# Editing a nanobody against an L,D-transpeptidase

The target is the L,D-transpeptidase catalytic domain from Cohaesibacter.

Target sequence: MLALGHSLISYLKTKIFTPLSKTAALGLMLTALLGATPSFATVNDEIQIRVDLAKQKMFVSINGWKKYTWPISSAREGFDTPEGLYRPTRMYETYRSKEYNNAPMPYSIFFYRGYAIHGTSAVKSLGTPASHGCIRLDPDNAKQLYELVDVNGKNNTRVFIH

Starting nanobody, numbered sequentially: QVQLVESGGGSVQAGGSLRLSCAASGVIPSILAMGWFRQAPGKQREFVAAITGDGDKTYYADSVKGRFTITRDNAKNTMYLQMDSLKPEDTAVYYCNALIIGLNGGARSYWGQGTQVTVSS

Folding the sequences together gives this model.
């Protein structure tokens, strides 16, 4: 994991002690060497959810490391899954679609208007377009994704549908 | 390390135009998409526009459709945002974003430092 940023506090401490003797200069060199290892911990992981509509696959990366590749179902002929760059907006462990006969949408991650990524019992259709617009996942994969996003935060998650 | 450098921000009167640029530098394996986000004071960062790495598709937030145009120069790894018919509500810090596939096969977002756009009434 690579963090972009610098410790301002370490910089200020070095400047405060700059006018010291040659012995302090050796101490400054040791401090500078210790401060030259800028390993910055990220509070939350960055989650990248990429959906390839042509391949009917989802690719999930954490801080740039490939983690999961899953089959999905997006909109079938006559419907659209909206392409674009999104963020999760709302998340529900349980949800039912009022538009489509109260169909269960477990582990829903909404990203644009009423469009969501969610689990489906129609696992045999995964890998082919079969929905009215949402992105369907195997329920176990939807749970894993939901938990990953919940722990790391919606603001640290990106959804790219292309 | 990939770095993104924005330029072209500034101040204009409402109805005016600005062109933002974002140049990607460093080790650049494969760019899936580049885009612009903006953040006004006291608001959350919001999506503005994006373009795919091959330049085939563009995406726009509803609030900027028809006024903003995103383009890309693949040879320079540079993306441009032409902003026309600017409104005071377009005032924000604009951040360049690039979604890049690294050598490990994973995708990661990189962000620029931001460039200020100010549109006065």
């Amino acid at each position: 994991m690579l963090a972009l940023g610098h410790s301002l506090i370490s910089y200020l401490k070095t400047k405060i002690f700059t006018p010291l003797s040659k012995t302090a200069a050796l101490g400054l060199m040791l401090t500078a060497l210790l401060g030259a290892t800028p390993s910055f911990a990220t509070v939350n992981d960055e989650i990248q959810i990429r959906v390839d509509l042509a391949k009917q696959k989802m690719f999930v990366s954490i801080n740039g490391w490939k983690k999961y590749t899953w089959p999905i179902s997006s909109a079938r002929e006559g419907f659209d899954t909206p392409e674009g760059l999104y963020r999760p907006t709302r998340m529900y462990e349980t949800y039912r679609s009022k538009e489509y006969n109260n169909a269960p949408m477990p582990y829903s991650i909404f990203f644009y208007r009423g469009y969501a990524i969610h689990g489906t019992s129609a696992v045999k259709s995964l890998g082919t377009p079969a929905s009215h617009g949402c992105i369907r996942l195997d329920p176990d994969n939807a749970k894993q994704l939901y938990e990953l996003v919940d722990v790391n935060g919606k603001n640290n998650t990106r959804v790219f549908i292309h | 390390q990939v770095q993104l450098v924005e330029s072209g921000g500034g101040s204009v009167q409402a109805g005016g135009s600005l062109r933002l640029s974002c140049a990607a530098s460093g080790v650049i394996p494969s760019i899936l998409a580049m885009g612009w986000f903006r953040q006004a004071p006291g608001k959350q960062r919001e999506f503005v526009a994006a373009i795919t790495g091959d330049g085939d598709k563009t995406y726009y937030a509803d609030s900027v459709k028809g006024r903003f145009t995103i383009t890309r120069d693949n040879a320079k790894n540079t993306m441009y945002l032409q902003m026309d018919s600017l409104k005071p509500e377009d005032t924000a810090v604009y951040y360049c974003n690039a979604l890049i596939i690294g050598l490990n096969g994973g995708a990661r977002s990189y962000w620029g430092q931001g460039t200020q756009v100010t549109v006065s009434s």

All structures and binding outcomes here come from prediction, not measurement.

## Round 1: Tyr59 to Thr, Gly106 to Pro

Q: Tyr59 in CDR2 hydrogen-bonds to target Glu83 and lies against Glu83 and Gly84. Gly106 in CDR3 grazes target Ser61 and Gly64 through Lys66. What follows from editing both?

A: Predicted affinity decreases sharply, and the starting design remains the incumbent. No reliable pose emerges. Threonine may be too short, or proline too rigid for the loop.

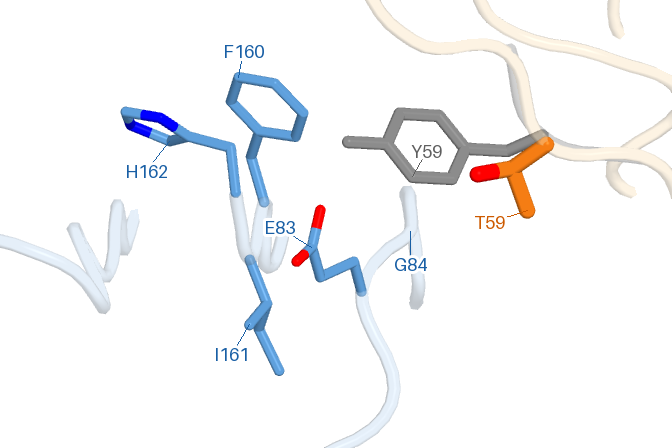
Tyr59 to Thr, overlaid on the earlier pose near target Glu83, Gly84 and Phe160, with the old side chain gray, the new orange and target residues blue. These views use one predicted model apiece and draw its polar contacts as dashes; the description keeps to bonds found in a majority of the models.

## Round 2: Asp56 to Gly, Ile101 to Leu

Q: Asp56 in CDR2 has no lasting target contact, and Ile101 in CDR3 only brushes target Arg50. How does this pair fare?

A: The variant is a better predicted binder, and both edits enter the incumbent. Neither new residue touches the target steadily, so contacts do not explain the gain.

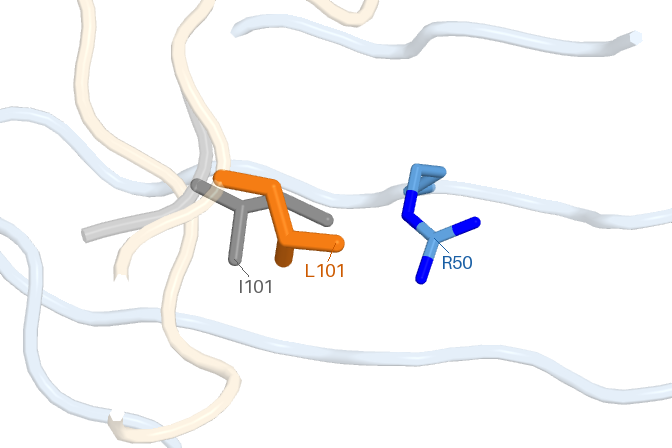
Ile101 to Leu, with target Arg50.

## Round 3: Leu32 to Ser, Thr52 to Asn

Q: Leu32 in CDR1 rests against target Arg50, while Thr52 in CDR2 has no stable target contact. What do these polar replacements do?

A: The calculation strongly disfavors them, and the incumbent stays. The pose becomes uncertain. Serine may be too small to cover the hydrocarbon stretch of Arg50, though Asn52 could also contribute.

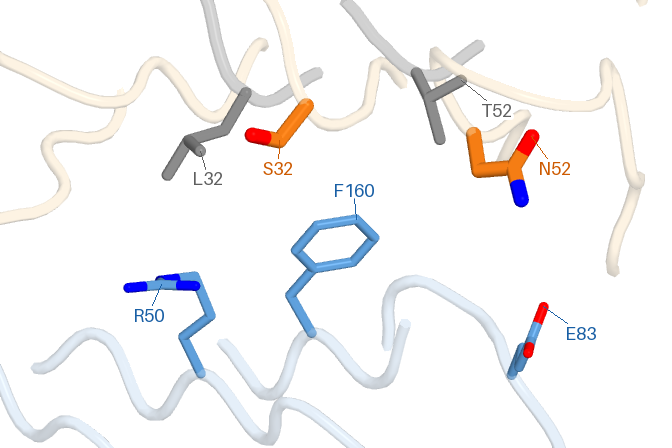
Leu32 to Ser and Thr52 to Asn, with target Arg50, Glu83 and Phe160.

## Round 4: Asn97 to Tyr, Ala107 to Gly

Q: In CDR3, Asn97 skims target Arg158, and the Ala107 backbone hydrogen-bonds to target Ser61. What happens when one grows and the other shrinks?

A: Predicted affinity increases, making this the incumbent. Tyr97 reaches target Leu85, Gly107 keeps the backbone bond, and binder Gln44 gains a hydrogen bond to target Arg87. Covering the hydrophobic leucine with a ring plausibly helps, but this round cannot separate the edits.

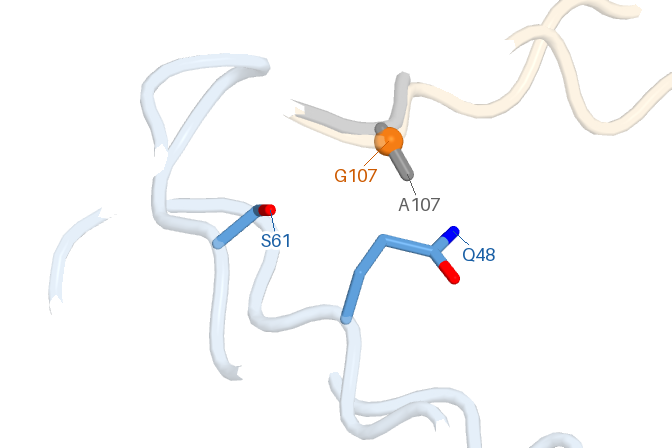
Ala107 to Gly, with target Gln48 and Ser61.

## Round 5: Tyr97 to Ile, Ser109 to Gln

Q: Tyr97 leans on target Leu85. Ser109, also in CDR3, hydrogen-bonds to target Glu46 and Gln48. How do isoleucine and glutamine compare?

A: They are predicted to weaken binding and are dropped. Ile97 only grazes target Leu85 and Arg158. Gln109 bonds to Glu46 and lies against Arg158, but loses serine's backbone bond to Glu46 and its bond to Gln48. Binder Gln44 also releases target Arg87. A poorer fit at either edited position could be responsible.

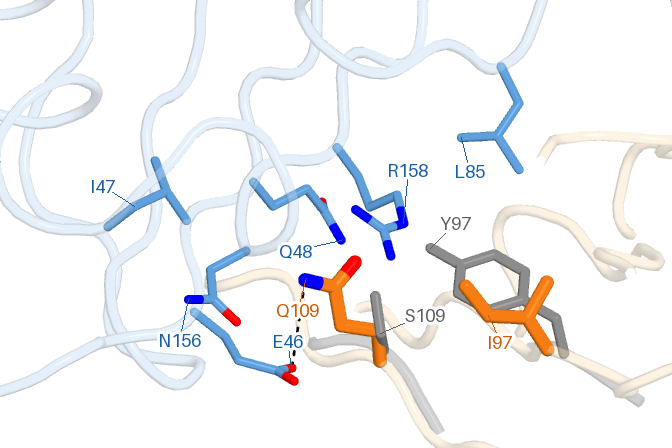
Ser109 to Gln and Tyr97 to Ile, with target Glu46, Gln48, Leu85 and Arg158.

## Round 6: Gly107 to Ala

Q: Gly107 holds target Ser61 through a backbone hydrogen bond. What does restoring a methyl group do?

A: This edit is favored by the calculation and joins the incumbent. The Ser61 bond persists, while the bond from binder Gln44 to target Arg87 disappears and so seems dispensable. Alanine may steady the loop by limiting backbone freedom. This design differs from that of round 2 only by Tyr97, so tyrosine earns the credit for round 4.

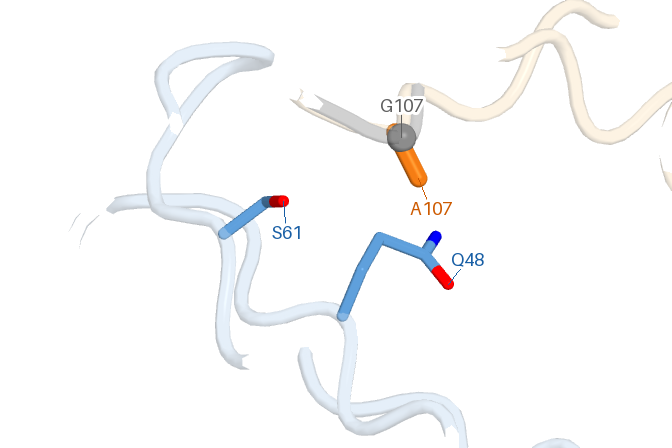
Gly107 to Ala, with target Gln48 and Ser61.

## Round 7: Tyr97 to Asn, Leu103 to Arg

Q: Tyr97 covers target Leu85, whereas Leu103 in CDR3 has no consistent target contact. What is the effect of making both more polar?

A: The result is a much poorer predicted binder, so the incumbent stands. Neither new residue engages the target steadily. Binder Leu32, Tyr59 and Arg108 also lose links to target Arg50, Phe160 and the Asn63 backbone, respectively. Removing the ring probably explains part of the loss; Arg103's share is unknown.

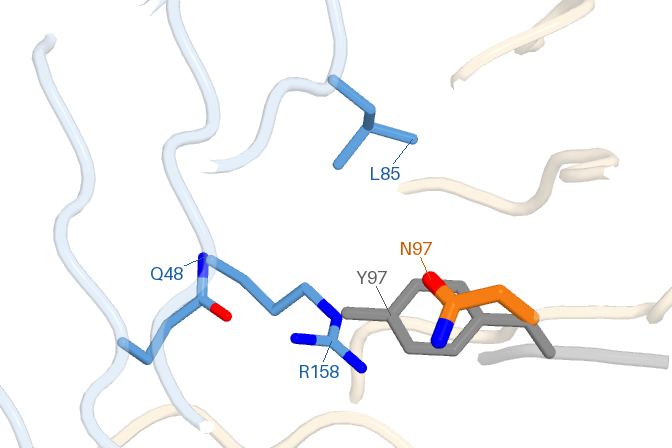
Tyr97 to Asn, with target Gln48, Leu85 and Arg158.

## Round 8: Ala33 to Leu, Ala50 to Met

Q: Ala33 in CDR1 touches target Phe160, and Ala50 in CDR2 touches target Leu85. How do larger hydrophobic side chains perform here?

A: Predicted affinity decreases greatly, and both alanines stay. Leu33 still meets Phe160, and Met50 spans target Gly84, Leu85 and Phe160. However, binder Phe47, Lys57 and Tyr59 lose their packing against Leu85, Glu83 and Phe160, respectively. The added bulk seems to prop the surfaces apart.

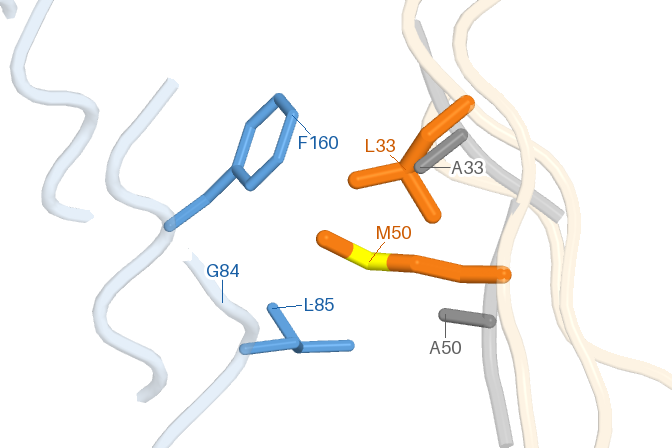
Ala50 to Met and Ala33 to Leu, with target Gly84, Leu85 and Phe160.

## Round 9: Asn104 to Tyr, Ala107 to Val

Q: Asn104 in CDR3 hydrogen-bonds to the target's Gly64 backbone and rests on its Trp65. Ala107 bonds to target Ser61. What comes of enlarging both?

A: The calculation disfavors the pair, leaving the incumbent in place. Tyr104 gives up asparagine's contacts and merely brushes target Lys66. Val107 keeps its bond and reaches target Gln48, while binder Tyr59 leaves target Phe160. Losing the well-placed amide is a plausible cause, though valine may contribute.

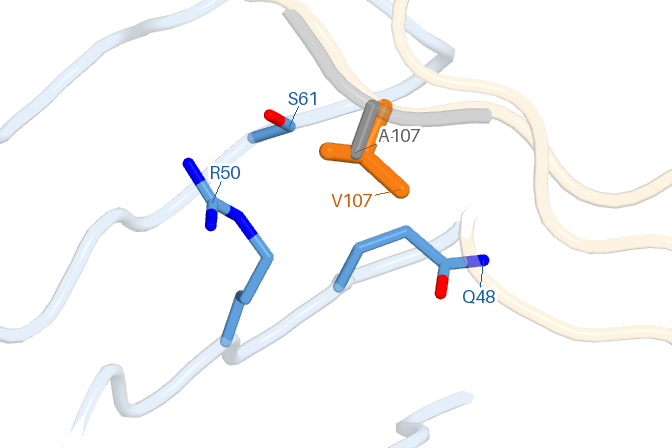
Ala107 to Val, with target Gln48, Arg50 and Ser61.

## Round 10: Tyr97 to Phe

Q: Tyr97 sits against target Leu85. What happens without its hydroxyl?

A: The edit is predicted to weaken binding, so tyrosine stays. Phe97 still lies against Leu85, and the contacts leave the difference unexplained. The hydroxyl may suit the polar surroundings near target Gln48 and Arg158.

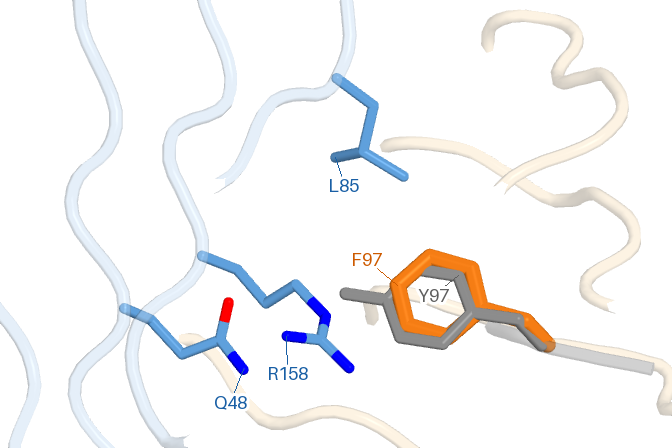
Tyr97 to Phe, with target Gln48, Leu85 and Arg158.

## Round 11: Tyr59 to Ser, Gly106 to Asp

Q: In the incumbent, Tyr59 lies across target Glu83, Gly84 and Phe160, and Gly106 skims target Ser61 and Gly64 through Lys66. How do serine and aspartate fare?

A: This is a far poorer predicted binder and is set aside. The model cannot place it with confidence. As in round 1, the ring and the glycine go together, and either loss could be the cause.

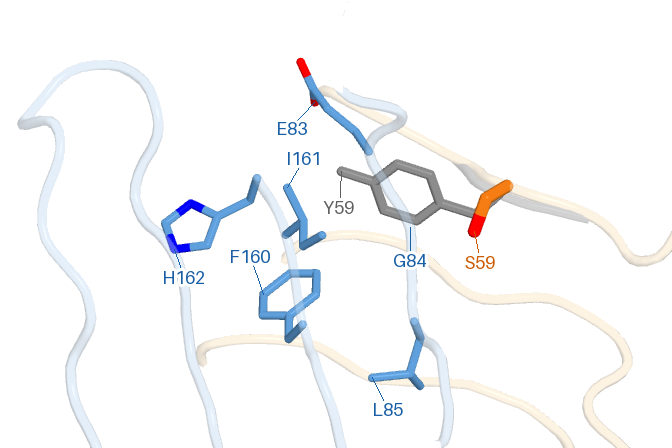
Tyr59 to Ser, overlaid on the earlier pose near target Glu83, Gly84 and Phe160.

## Round 12: Tyr59 to Arg, Ser109 to Asn

Q: Tyr59 adjoins the target's acidic Glu83, and Ser109 bonds to target Glu46 through backbone and side chain. What do a positive charge and an amide bring?

A: Predicted affinity decreases, and neither edit is kept. The pose moves: Arg59 bonds to the target's Leu85 backbone and rests on its Tyr86, while Asn109 trades Glu46 for target Gln48. Binder Leu32 and Thr52 reach target Phe160, but Phe47 leaves target Leu85, Lys57 loses its salt bridge to Glu83, and Asn104 loses its bond to target Gly64. Binder Lys65 also nears the like-charged target Arg113. The new contacts apparently cannot make up for these costs.

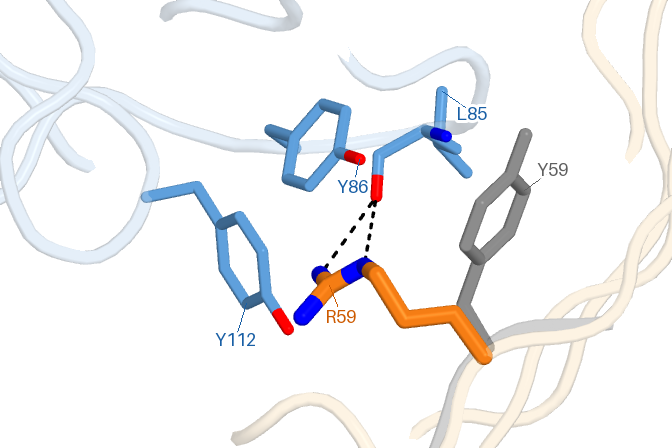
Tyr59 to Arg, with the old binder overlaid on the new pose near target Leu85, Tyr86 and Tyr112.

## Round 13: Tyr59 to Lys, Leu99 to Ile

Q: Tyr59 covers target Glu83, Gly84 and Phe160. Leu99 in CDR3 nestles against target Gln48 and Phe160. How do these replacements compare?

A: They are disfavored by the calculation, and the incumbent holds. Lys59 hydrogen-bonds to target Tyr86 and the Glu83 backbone. Ile99 keeps leucine's partners and adds target Leu85, while binder Ala107 reaches Gln48. Hydrogen bonds may be a poor substitute for the flat ring, although isoleucine's branching could also matter.

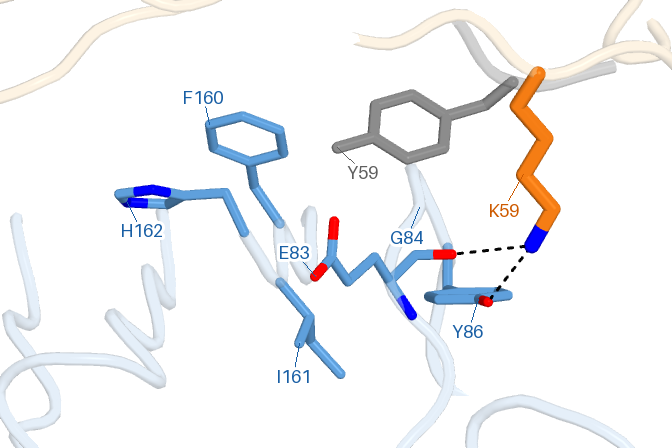
Tyr59 to Lys, with target Glu83, Gly84, Tyr86 and Phe160.

## Round 14: Leu99 to Tyr, Asn104 to Ser

Q: Leu99 meets target Gln48 and Phe160, and Asn104 engages target Gly64 and Trp65. What follows when the first grows and the second shortens?

A: The variant is a poorer predicted binder and is not carried forward. Tyr99 adds target Arg50 and binder Ala107 meets Gln48, but binder Tyr59 loses Phe160. Ser104 only grazes target Lys66. Echoing round 9, this suggests that asparagine's length and amide suit the site, though crowding by Tyr99 is also possible.

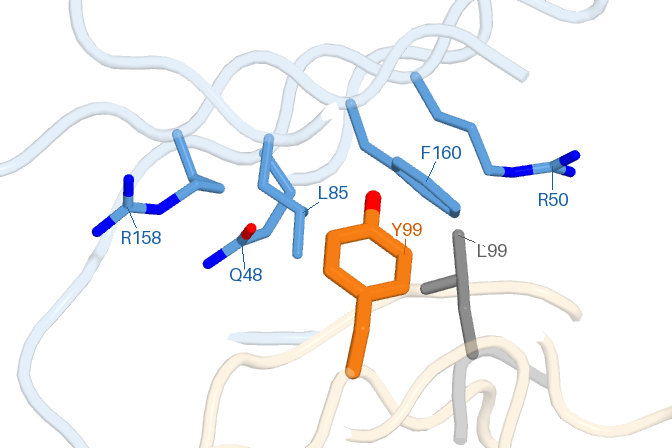
Leu99 to Tyr, with target Gln48, Arg50 and Phe160.

## Round 15: Tyr59 to Phe, Gly106 to Asp

Q: Tyr59 spans target Glu83, Gly84 and Phe160, while Gly106 passes close to target Ser61 and Gly64 through Lys66. What if aspartate is paired with a ring at 59?

A: The pair is predicted to weaken binding severely, and the incumbent remains. No dependable pose is found. With the ring preserved, suspicion falls on Asp106: the loop may need glycine's small size or unusual backbone angles.

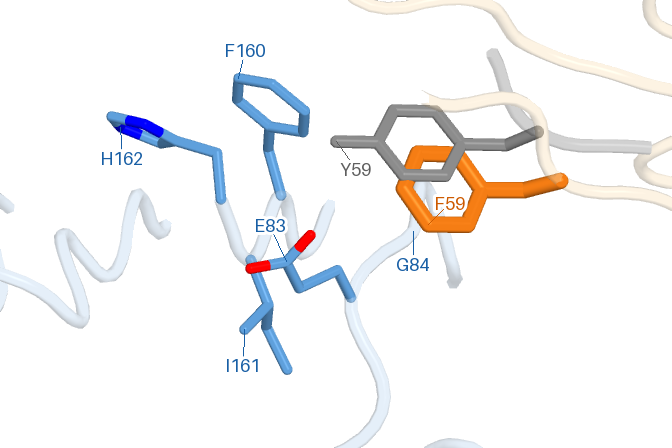
Tyr59 to Phe, with target Glu83, Gly84 and Phe160.

## Round 16: Tyr59 to Phe, Gly105 to Glu

Q: Tyr59 contacts target Glu83, Gly84 and Phe160, and Gly105 in CDR3 brushes target Lys66. What happens with the acid at 105?

A: Predicted affinity is essentially unchanged, so the incumbent is retained. Phe59 keeps Glu83 and Gly84 but not Phe160, and Glu105 forms a salt bridge with Lys66. The edits may each be neutral or may cancel. Phe59 looks tolerable, which further implicates Asp106 in round 15.

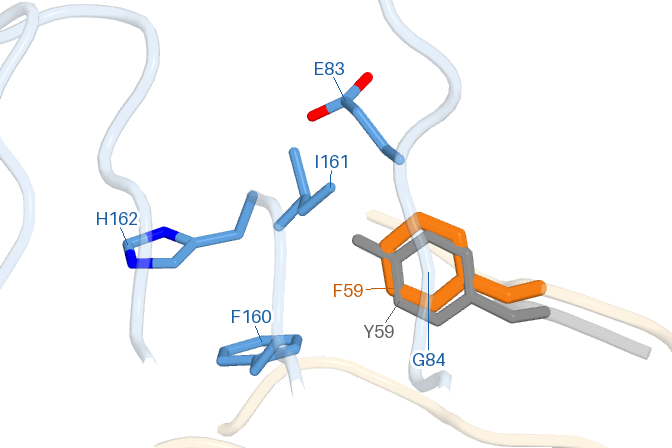
Tyr59 to Phe, with target Glu83, Gly84 and Phe160.

## The final design

The best design comes from round 6 and carries Asp56 to Gly, Asn97 to Tyr and Ile101 to Leu. It is a far better predicted binder than the start, with a confidently modelled interface.

Final sequence: QVQLVESGGGSVQAGGSLRLSCAASGVIPSILAMGWFRQAPGKQREFVAAITGDGGKTYYADSVKGRFTITRDNAKNTMYLQMDSLKPEDTAVYYCYALILGLNGGARSYWGQGTQVTVSS

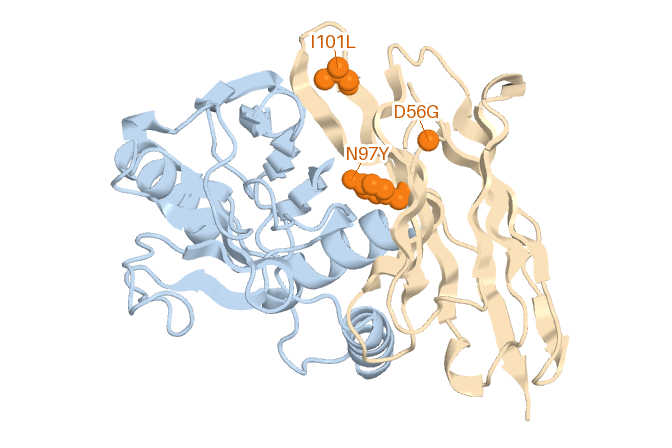
The final complex, with the target pale blue, the binder pale orange and side chains differing from the start as orange spheres.

## What this target wants

The predictions favor close hydrophobic coverage of target Leu85 and Phe160. Binder Phe47, Ala50 and Tyr97 meet Leu85, while Ala33, Tyr59 and Leu99 meet Phe160. Tyrosine is preferred at 97, even over phenylalanine. Position 59 appears to want an aromatic ring, and 33 and 50 do better small than enlarged together.

Around that patch, binder Leu32 rests on target Arg50, framework Phe37 and Trp111 rest on target Arg158, and Lys57 pairs with target Glu83. CDR3 supplies the hydrogen bonds: Asn104 to target Gly64, Ala107 to Ser61, Arg108 to Asn63 and Ser109 to Glu46. Alanine is favored over glycine at 107.

The calculations argue against replacing Gly106, putting small or basic residues at 59, shrinking Leu32, or exchanging Asn104 or Ser109, though each of these lessons rests on paired edits. They favor preserving the existing fit over adding contacts that displace it.